Client: The target is a lipid-binding hydrolase from Dyadobacter chenwenxiniae: MKKYLLFSMLMLILGGCEKDNLPDKMPEVYVYANVNGEKFRYEGEEDYFAENKPWVPQFQLGAFLSDFEGLAFSTEDALSGKSQTLKINSATFSDSRYTEYSSGDYSNAGKPTNGKCTITHADNYVVEGTFYFDVYDEDGYGNKKLSIKDGRFRVKYN

The starting nanobody, numbered sequentially along its chain, is: QVQLVESGGGLVQAGGSLRLSCAASGRTSSIYLTGWFRQAPGKEREFVAVVRFISGSVDYAHSVKGRFTISRDNAKNTVYLQMNSLKPEDTAVYYCAVRLNEGDVPMRIYWGQGTQVTVSS

This is the structural model for those sequences.
Amino acid sequence: MKKYLLFSMLMLILGGCEKDNLPDKMPEVYVYANVNGEKFRYEGEEDYFAENKPWVPQFQLGAFLSDFEGLAFSTEDALSGKSQTLKINSATFSDSRYTEYSSGDYSNAGKPTNGKCTITHADNYVVEGTFYFDVYDEDGYGNKKLSIKDGRFRVKYN
Amino acid sequence: QVQLVESGGGLVQAGGSLRLSCAASGRTSSIYLTGWFRQAPGKEREFVAVVRFISGSVDYAHSVKGRFTISRDNAKNTVYLQMNSLKPEDTAVYYCAVRLNEGDVPMRIYWGQGTQVTVSS
């Protein structure tokens, strides 16, 4: 009895974490990641893109924290409308010091992303998923690797 | 693709002026913004100025505010950097860069090859 009272008082003193977890507080559009141990956090409405291009095919996602700071990637295939995992064939990250990190692509024989984008929800309006990839300095040829991990997103097609 | 060519660099005495140009060719209709950056030997690249194409707004690094002006000529697909009251610490290779808002992506930043600016005392 006294143990539960103390536990309840501690929860009240620490505040209402329950209100911070309410579903209606989630942003409509977000892109989160861990970039070499630091958080990337985009919760915008305007400075992002999400485009499914079945005719290529590919899916493209990008978000910018400022004019020259952000991340973007493209996949080897387009969204299917179901849960799926797609290889990331090309990616870019530009940090707050305007250092660009990238991968190779079909025209640039730089290092591979070794990355994947896993779609957890996709409909005609929104797509949600996770991602990870590696990028490198010197236009994707360099030895300074930047690992983007724990990527998560919910975006509206635009 | 987009190609960028910088010009207008050179040697100038402290207190003087130079006007740099960044001429864009290729898929210029997808350019969303153009920035100027500089890199001195042994130092990291630093931001100088940006012009945003849709809003027309501009921003500057604190170290150049009031001395440098970025402007755009859409008819020539060219962005300028007017540099006044130049100081020896402005000595660097100056690069223009663009951000595209569409294309064959990922959303890449394209860089010019640079133009040298040297300010002597």

How does it sit?

Consultant: Binder L33, F37, A97 and I109 gather around target F68. In CDR3, P106 and M107 cover an aromatic patch including target F49, F64 and F73. Binder E44, R52 and R99 form salt bridges with target R97, D67 and D47, respectively. All structures and binding changes here are computed, not measured in the lab.

Client: What does L33V do?

Consultant: It is predicted to improve binding and becomes the reference, the design we build on and compare against. The smaller CDR1 side chain still rests on target D67 and F68. Binder R99 loses its salt bridge, while binder D104 and M107 gain hydrogen bonds to target Q58 and T92, so the benefit may come from CDR3 settling differently.

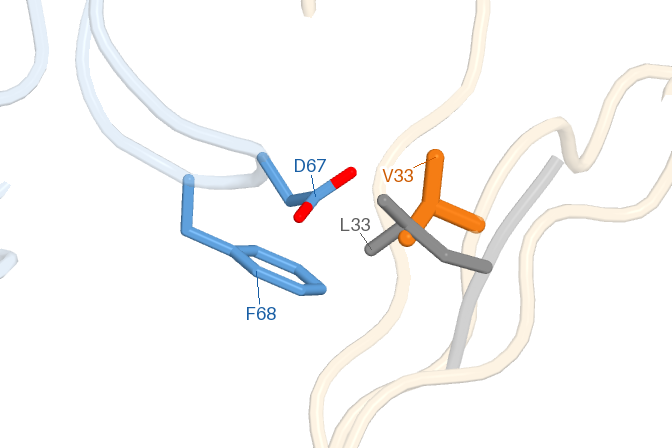
L33V beside target D67 and F68, with the old side chain gray, the new one orange and target residues blue. Throughout, dashed lines are the polar contacts of just the one model drawn; a bond that most other predictions lack is treated as absent in the text.

Client: What about N101R, P106R and R108K?

Consultant: This variant underperforms in silico. Binder 106 trades target F49, A72 and F73 for T92 and a salt bridge with target D105. Binder K108 loses arginine's bridge to target D139, and R101 finds no steady partner.

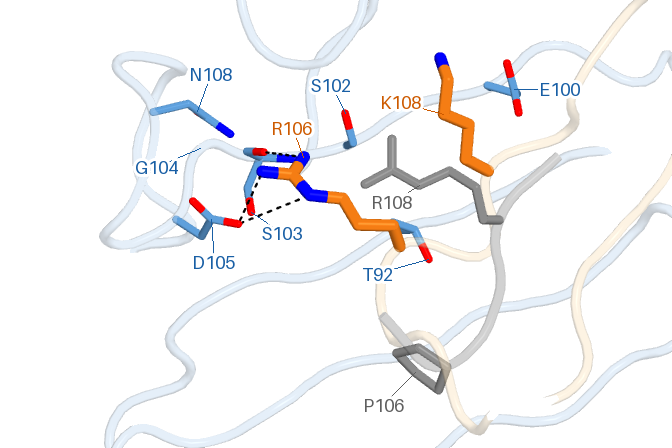
P106R and R108K near target T92, E100 and D105, with the old binder laid onto the new pose.

Client: And P106L, R108Y and I109E?

Consultant: They are expected to hurt badly. The binder cannot be placed confidently, so its new contacts are unknown. One possible cost is putting a charge where binder I109 meets target F68 and the acidic E100.

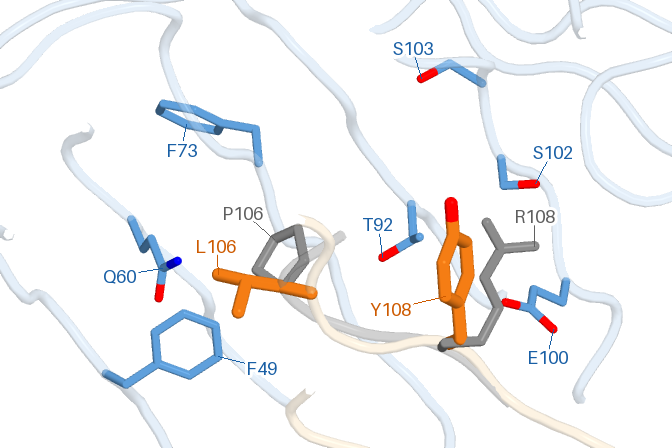
P106L and R108Y near target F49, F73 and E100.

Client: How do G35R, M107I and I109T fare?

Consultant: A much weaker binder is expected, with no reliable pose. Arginine may crowd CDR1 position 35, while the other changes disturb residues lying against target F64, F93 and F68.

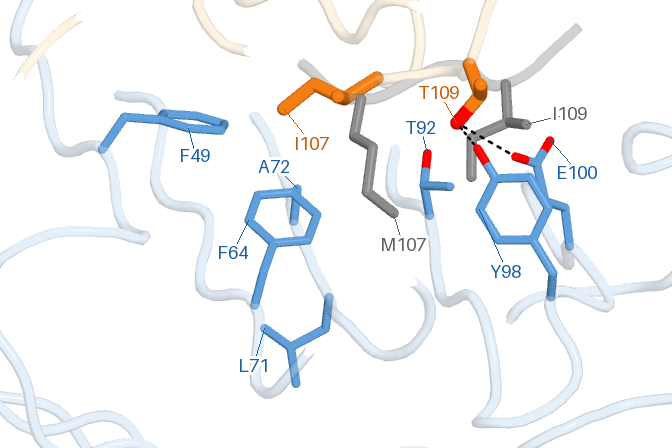
M107I and I109T near target F64, T92 and E100.

Client: What happens with V98L, R99S and D104L?

Consultant: They are predicted to impair binding severely, leaving the pose uncertain. Serine lacks the reach of binder R99 toward target F64 and F68, and leucine cannot reproduce binder D104's side-chain hydrogen bond to target Q58. Either could matter.

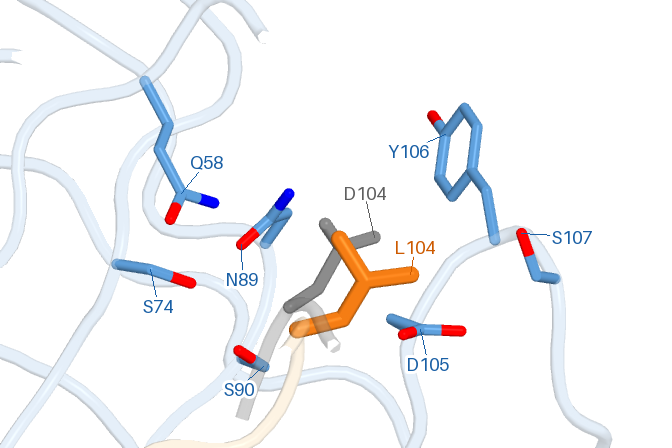
D104L near target Q58, S74 and S90.

Client: And V33L, R99F and D104S?

Consultant: The variant underperforms by a wide margin in silico and has no dependable placement. Besides undoing the valine change, it removes the binder arginine that hydrogen-bonds to target D67's backbone, something a phenyl ring cannot do.

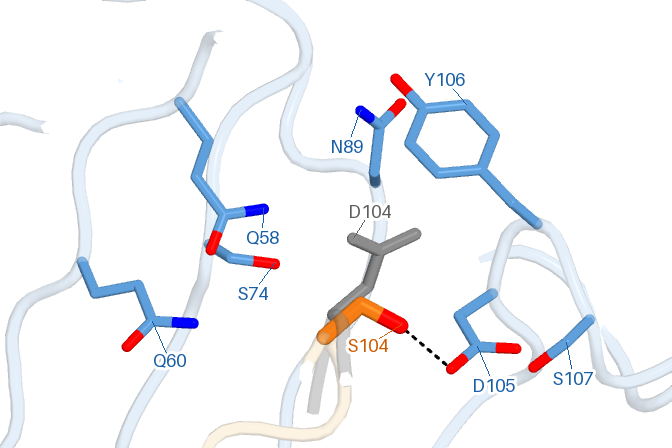
D104S near target Q58, Q60 and S74.

Client: What does N101R do alone?

Consultant: It is expected to hurt. Asparagine only grazes target Q60, and arginine only grazes target F49. However, binder D104 and M107 lose their hydrogen bonds to target Q58 and T92, suggesting an indirect effect on the loop.

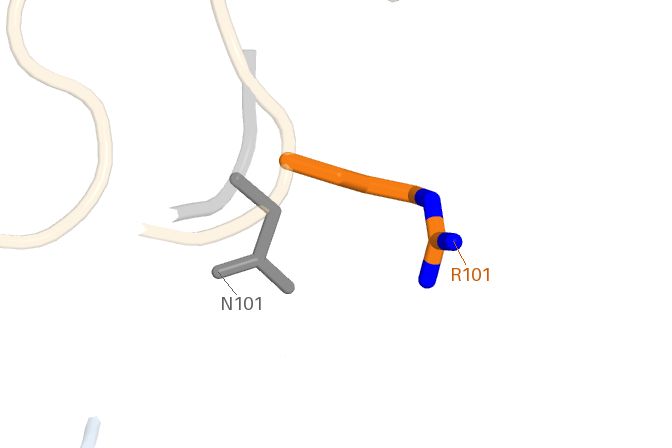
N101R, with the old binder laid onto the new pose and no target residue close enough to draw.

Client: How about T34I with M107F?

Consultant: The pair outperforms the reference in silico, and both carry forward. Binder F107 keeps methionine's contacts with target F64, T92 and F93 and adds G70, L71, A72 and S94, although binder R108 loses its salt bridge. Binder 34 still only brushes target F68. The broad ring plausibly fills this largely nonpolar patch better, but neither change is isolated.

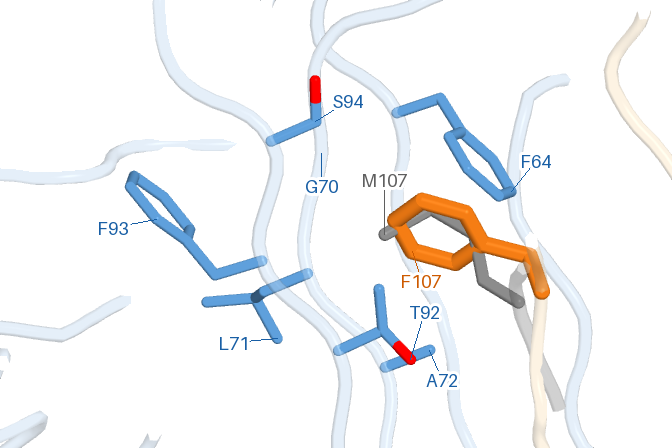
M107F among target F64, L71, A72, T92 and F93.

Client: What about V33I, G35R and V105K?

Consultant: These are predicted to impair binding sharply, and no trustworthy pose emerges. Again a long, charged side chain replaces binder G35 near target F68, where there may be little room.

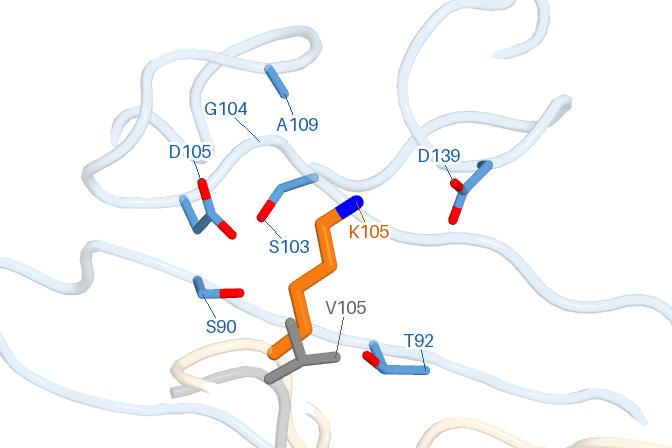
V105K near target S90, T92 and D105.

Client: And V105K, F107A and I109R?

Consultant: This is expected to be a far weaker binder. Of the ring's contacts, binder A107 keeps only target F64, and binder K105 hardly engages. Binder R109 gains a salt bridge to target E100, while binder E44 loses its bridge to target R97. Emptying the nonpolar patch is a likely cost.

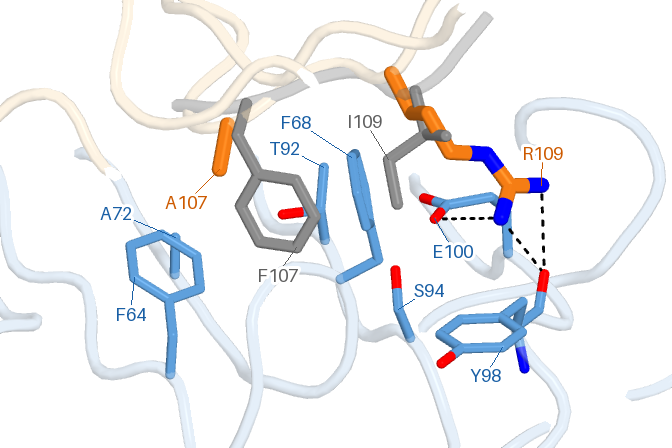
F107A and I109R near target F64, F68 and E100.

Client: How do V33P, V58T and P106R fare?

Consultant: They underperform in silico. Binder P33 keeps target D67 but loses F68, and binder R106 gives up proline's packing on target A72, F73, S90 and A91. Binder 58, in CDR2, has no steady contact either way.

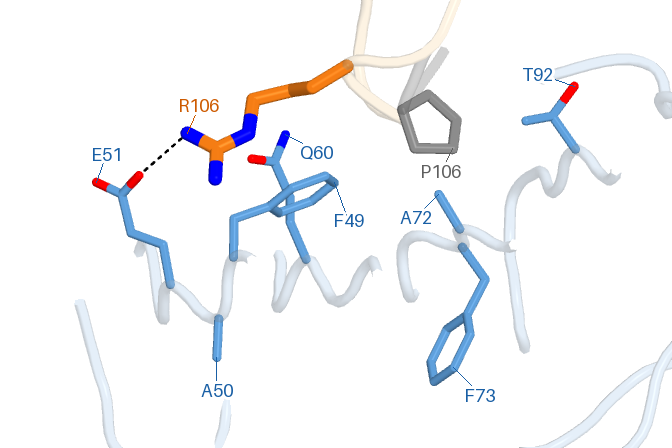
P106R near target F49, A72 and F73.

Client: What does N101R do on the current reference?

Consultant: Here it is expected to hurt greatly. A glancing contact again moves from target Q60 to F49, and binder F107 loses target F93. Those small shifts don't explain so large a drop.

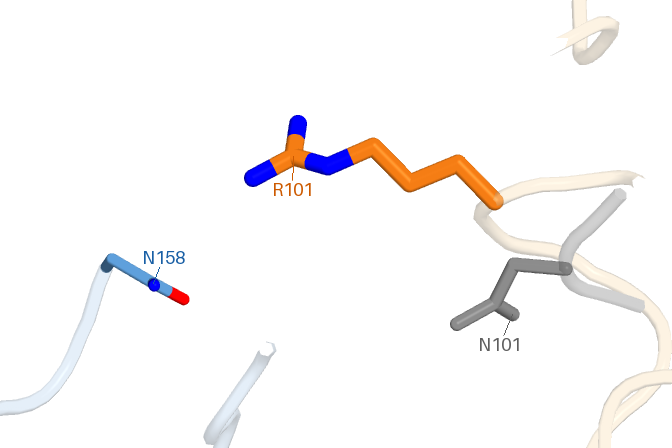
N101R near target N158, with the old binder laid onto the new pose.

Client: And P106R by itself?

Consultant: It is predicted to impair binding heavily. Arginine makes no lasting contact in place of proline's packing, and binder D104 loses its backbone hydrogen bond to target S74. Binder R108 regains target D139, apparently without compensating.

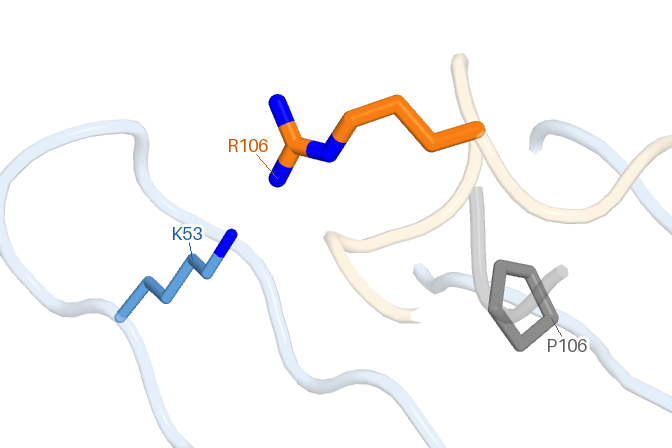
P106R near target K53, with the old binder laid onto the new pose.

Client: What about P106Q?

Consultant: It also underperforms greatly in silico, losing the same packing and the same bond to target S74. Glutamine is neutral, so charge alone seems an unlikely explanation. With these neighbours, proline's compact ring may help seat the loop.

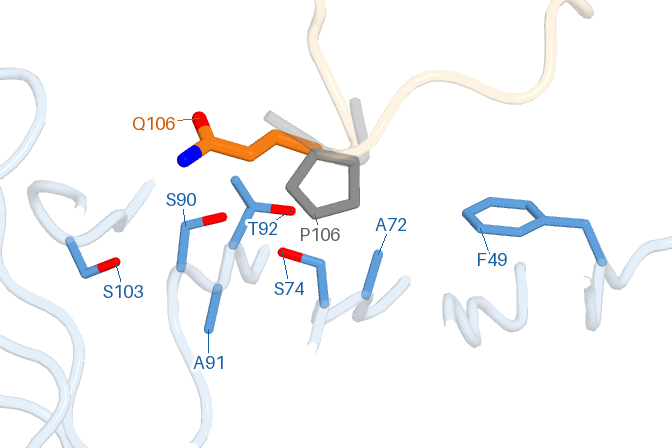
P106Q near target A72, S74, S90 and A91.

Client: And Y32E, V105A and P106R together?

Consultant: This variant is expected to be a stronger binder and becomes the reference. Where valine only skims the surface, binder A105 nestles against target F49, Q60, F73 and S74. Binder R106 keeps only target S90 of proline's partners but hydrogen-bonds to target S103's backbone. The bridge from binder R108 to target D139 returns, though binder G103 and F107 lose backbone hydrogen bonds. Alanine may let the loop reseat and accommodate arginine, but binder E32 could contribute despite having no steady contact.

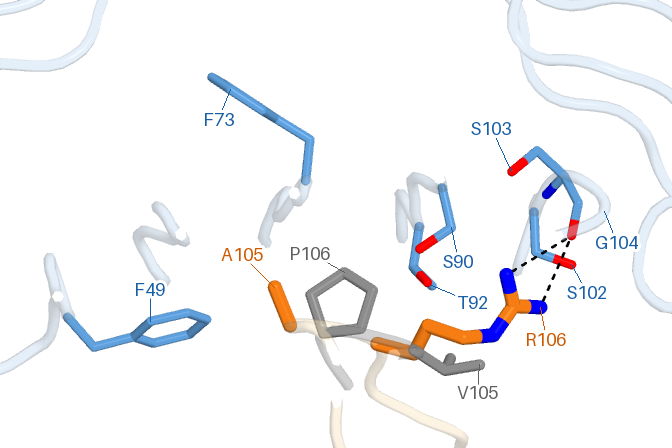
V105A and P106R near target F49, F73, S90 and S103.

Client: What happens with G35E, A105G and F107Y?

Consultant: They are expected to hurt severely, and the binder's placement becomes unreliable. Glycine removes alanine's methyl group, tyrosine brings a hydroxyl to a largely nonpolar patch, and glutamate adds charge near target F68. Any could be responsible.

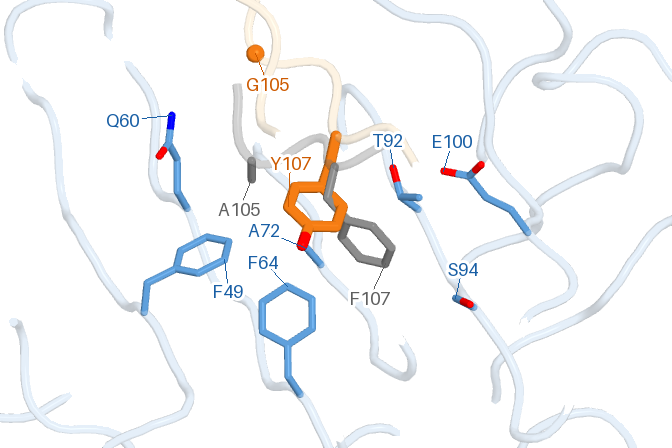
A105G and F107Y near target F49, F64 and T92, with the variant laid onto the earlier design's pose.

Client: How about R99I, R106I and R108K?

Consultant: The variant underperforms badly in silico, without a credible pose. Isoleucine side chains cannot replace the arginines' hydrogen bonds to the backbone of target D67 and S103, and lysine may reach target D139 less well.

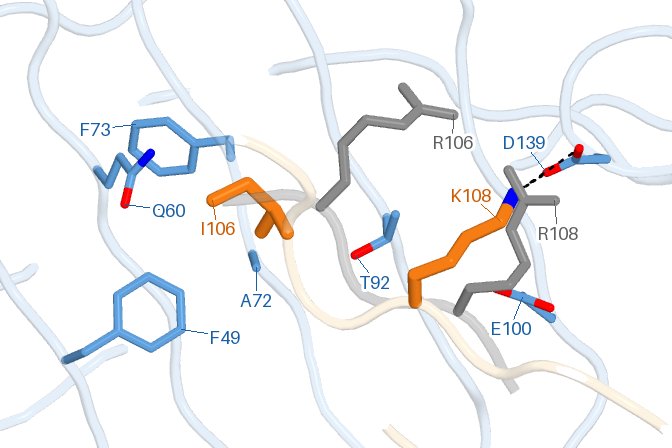
R106I and R108K near target F73, T92 and D139.

Client: And V50K, R106M and R108H?

Consultant: A much weaker binder is expected. In CDR2, K50 adds a salt bridge to target D67, and binder M106 lies against target S90, A91 and T92. But the hydrogen bonds to target S103 and S74 disappear, as does the bridge to target D139, and these losses may outweigh the gains.

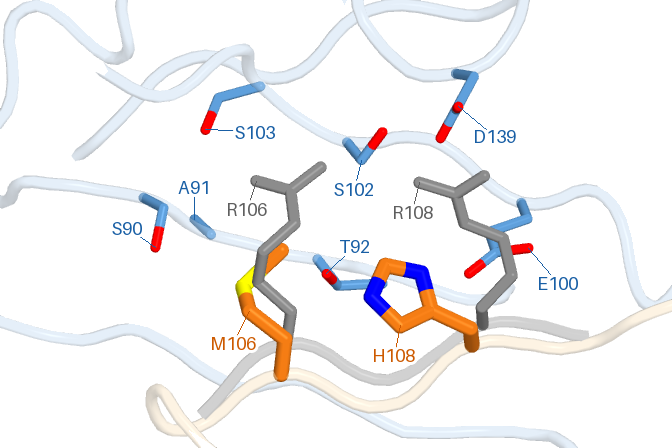
R106M and R108H near target S90, T92, S103 and D139.

Client: Which design comes out best overall?

Consultant: The one carrying Y32E, L33V, T34I, V105A, P106R and M107F. It has a confidently predicted interface and is expected to be a far stronger binder than the start: QVQLVESGGGLVQAGGSLRLSCAASGRTSSIEVIGWFRQAPGKEREFVAVVRFISGSVDYAHSVKGRFTISRDNAKNTVYLQMNSLKPEDTAVYYCAVRLNEGDARFRIYWGQGTQVTVSS

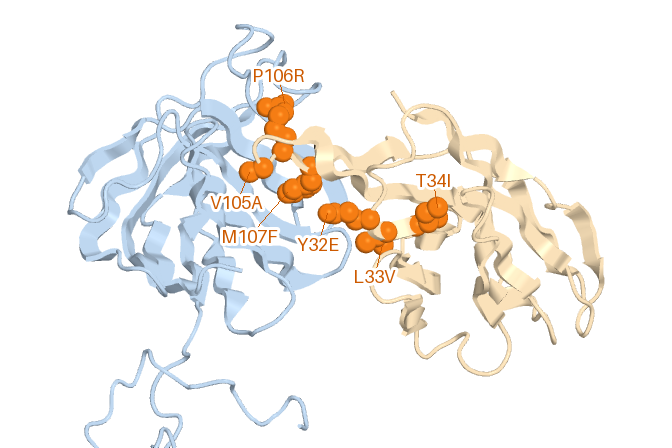
The final complex, with the target pale blue, the binder pale orange and side chains that differ from the start as orange spheres.

Client: So what does this target want from a binder?

Consultant: The predictions favor nonpolar coverage of its aromatic residues. Binder V33, F37, A97 and I109 surround target F68, phenylalanine at binder 107 spans the patch around target F64 and F93, and a small alanine at binder 105 fits against target F49 and F73. Polar links complete the interface: binder E44, R52 and R108 pair with target R97, D67 and D139, binder R99 reaches target D67's backbone, and binder D104's backbone bonds to target S74 and S90. At binder 106, proline is favored beside V105, and arginine comes out ahead only alongside A105 and E32.

The predictions disfavor arginine at binder 101. They also disfavor variants that put a charge at binder 35 or replace R99, F107 or R108, although that evidence comes only from combined changes. Avoid giving up existing packing and hydrogen bonds for an extra salt bridge, a trade that is predicted to impair binding here.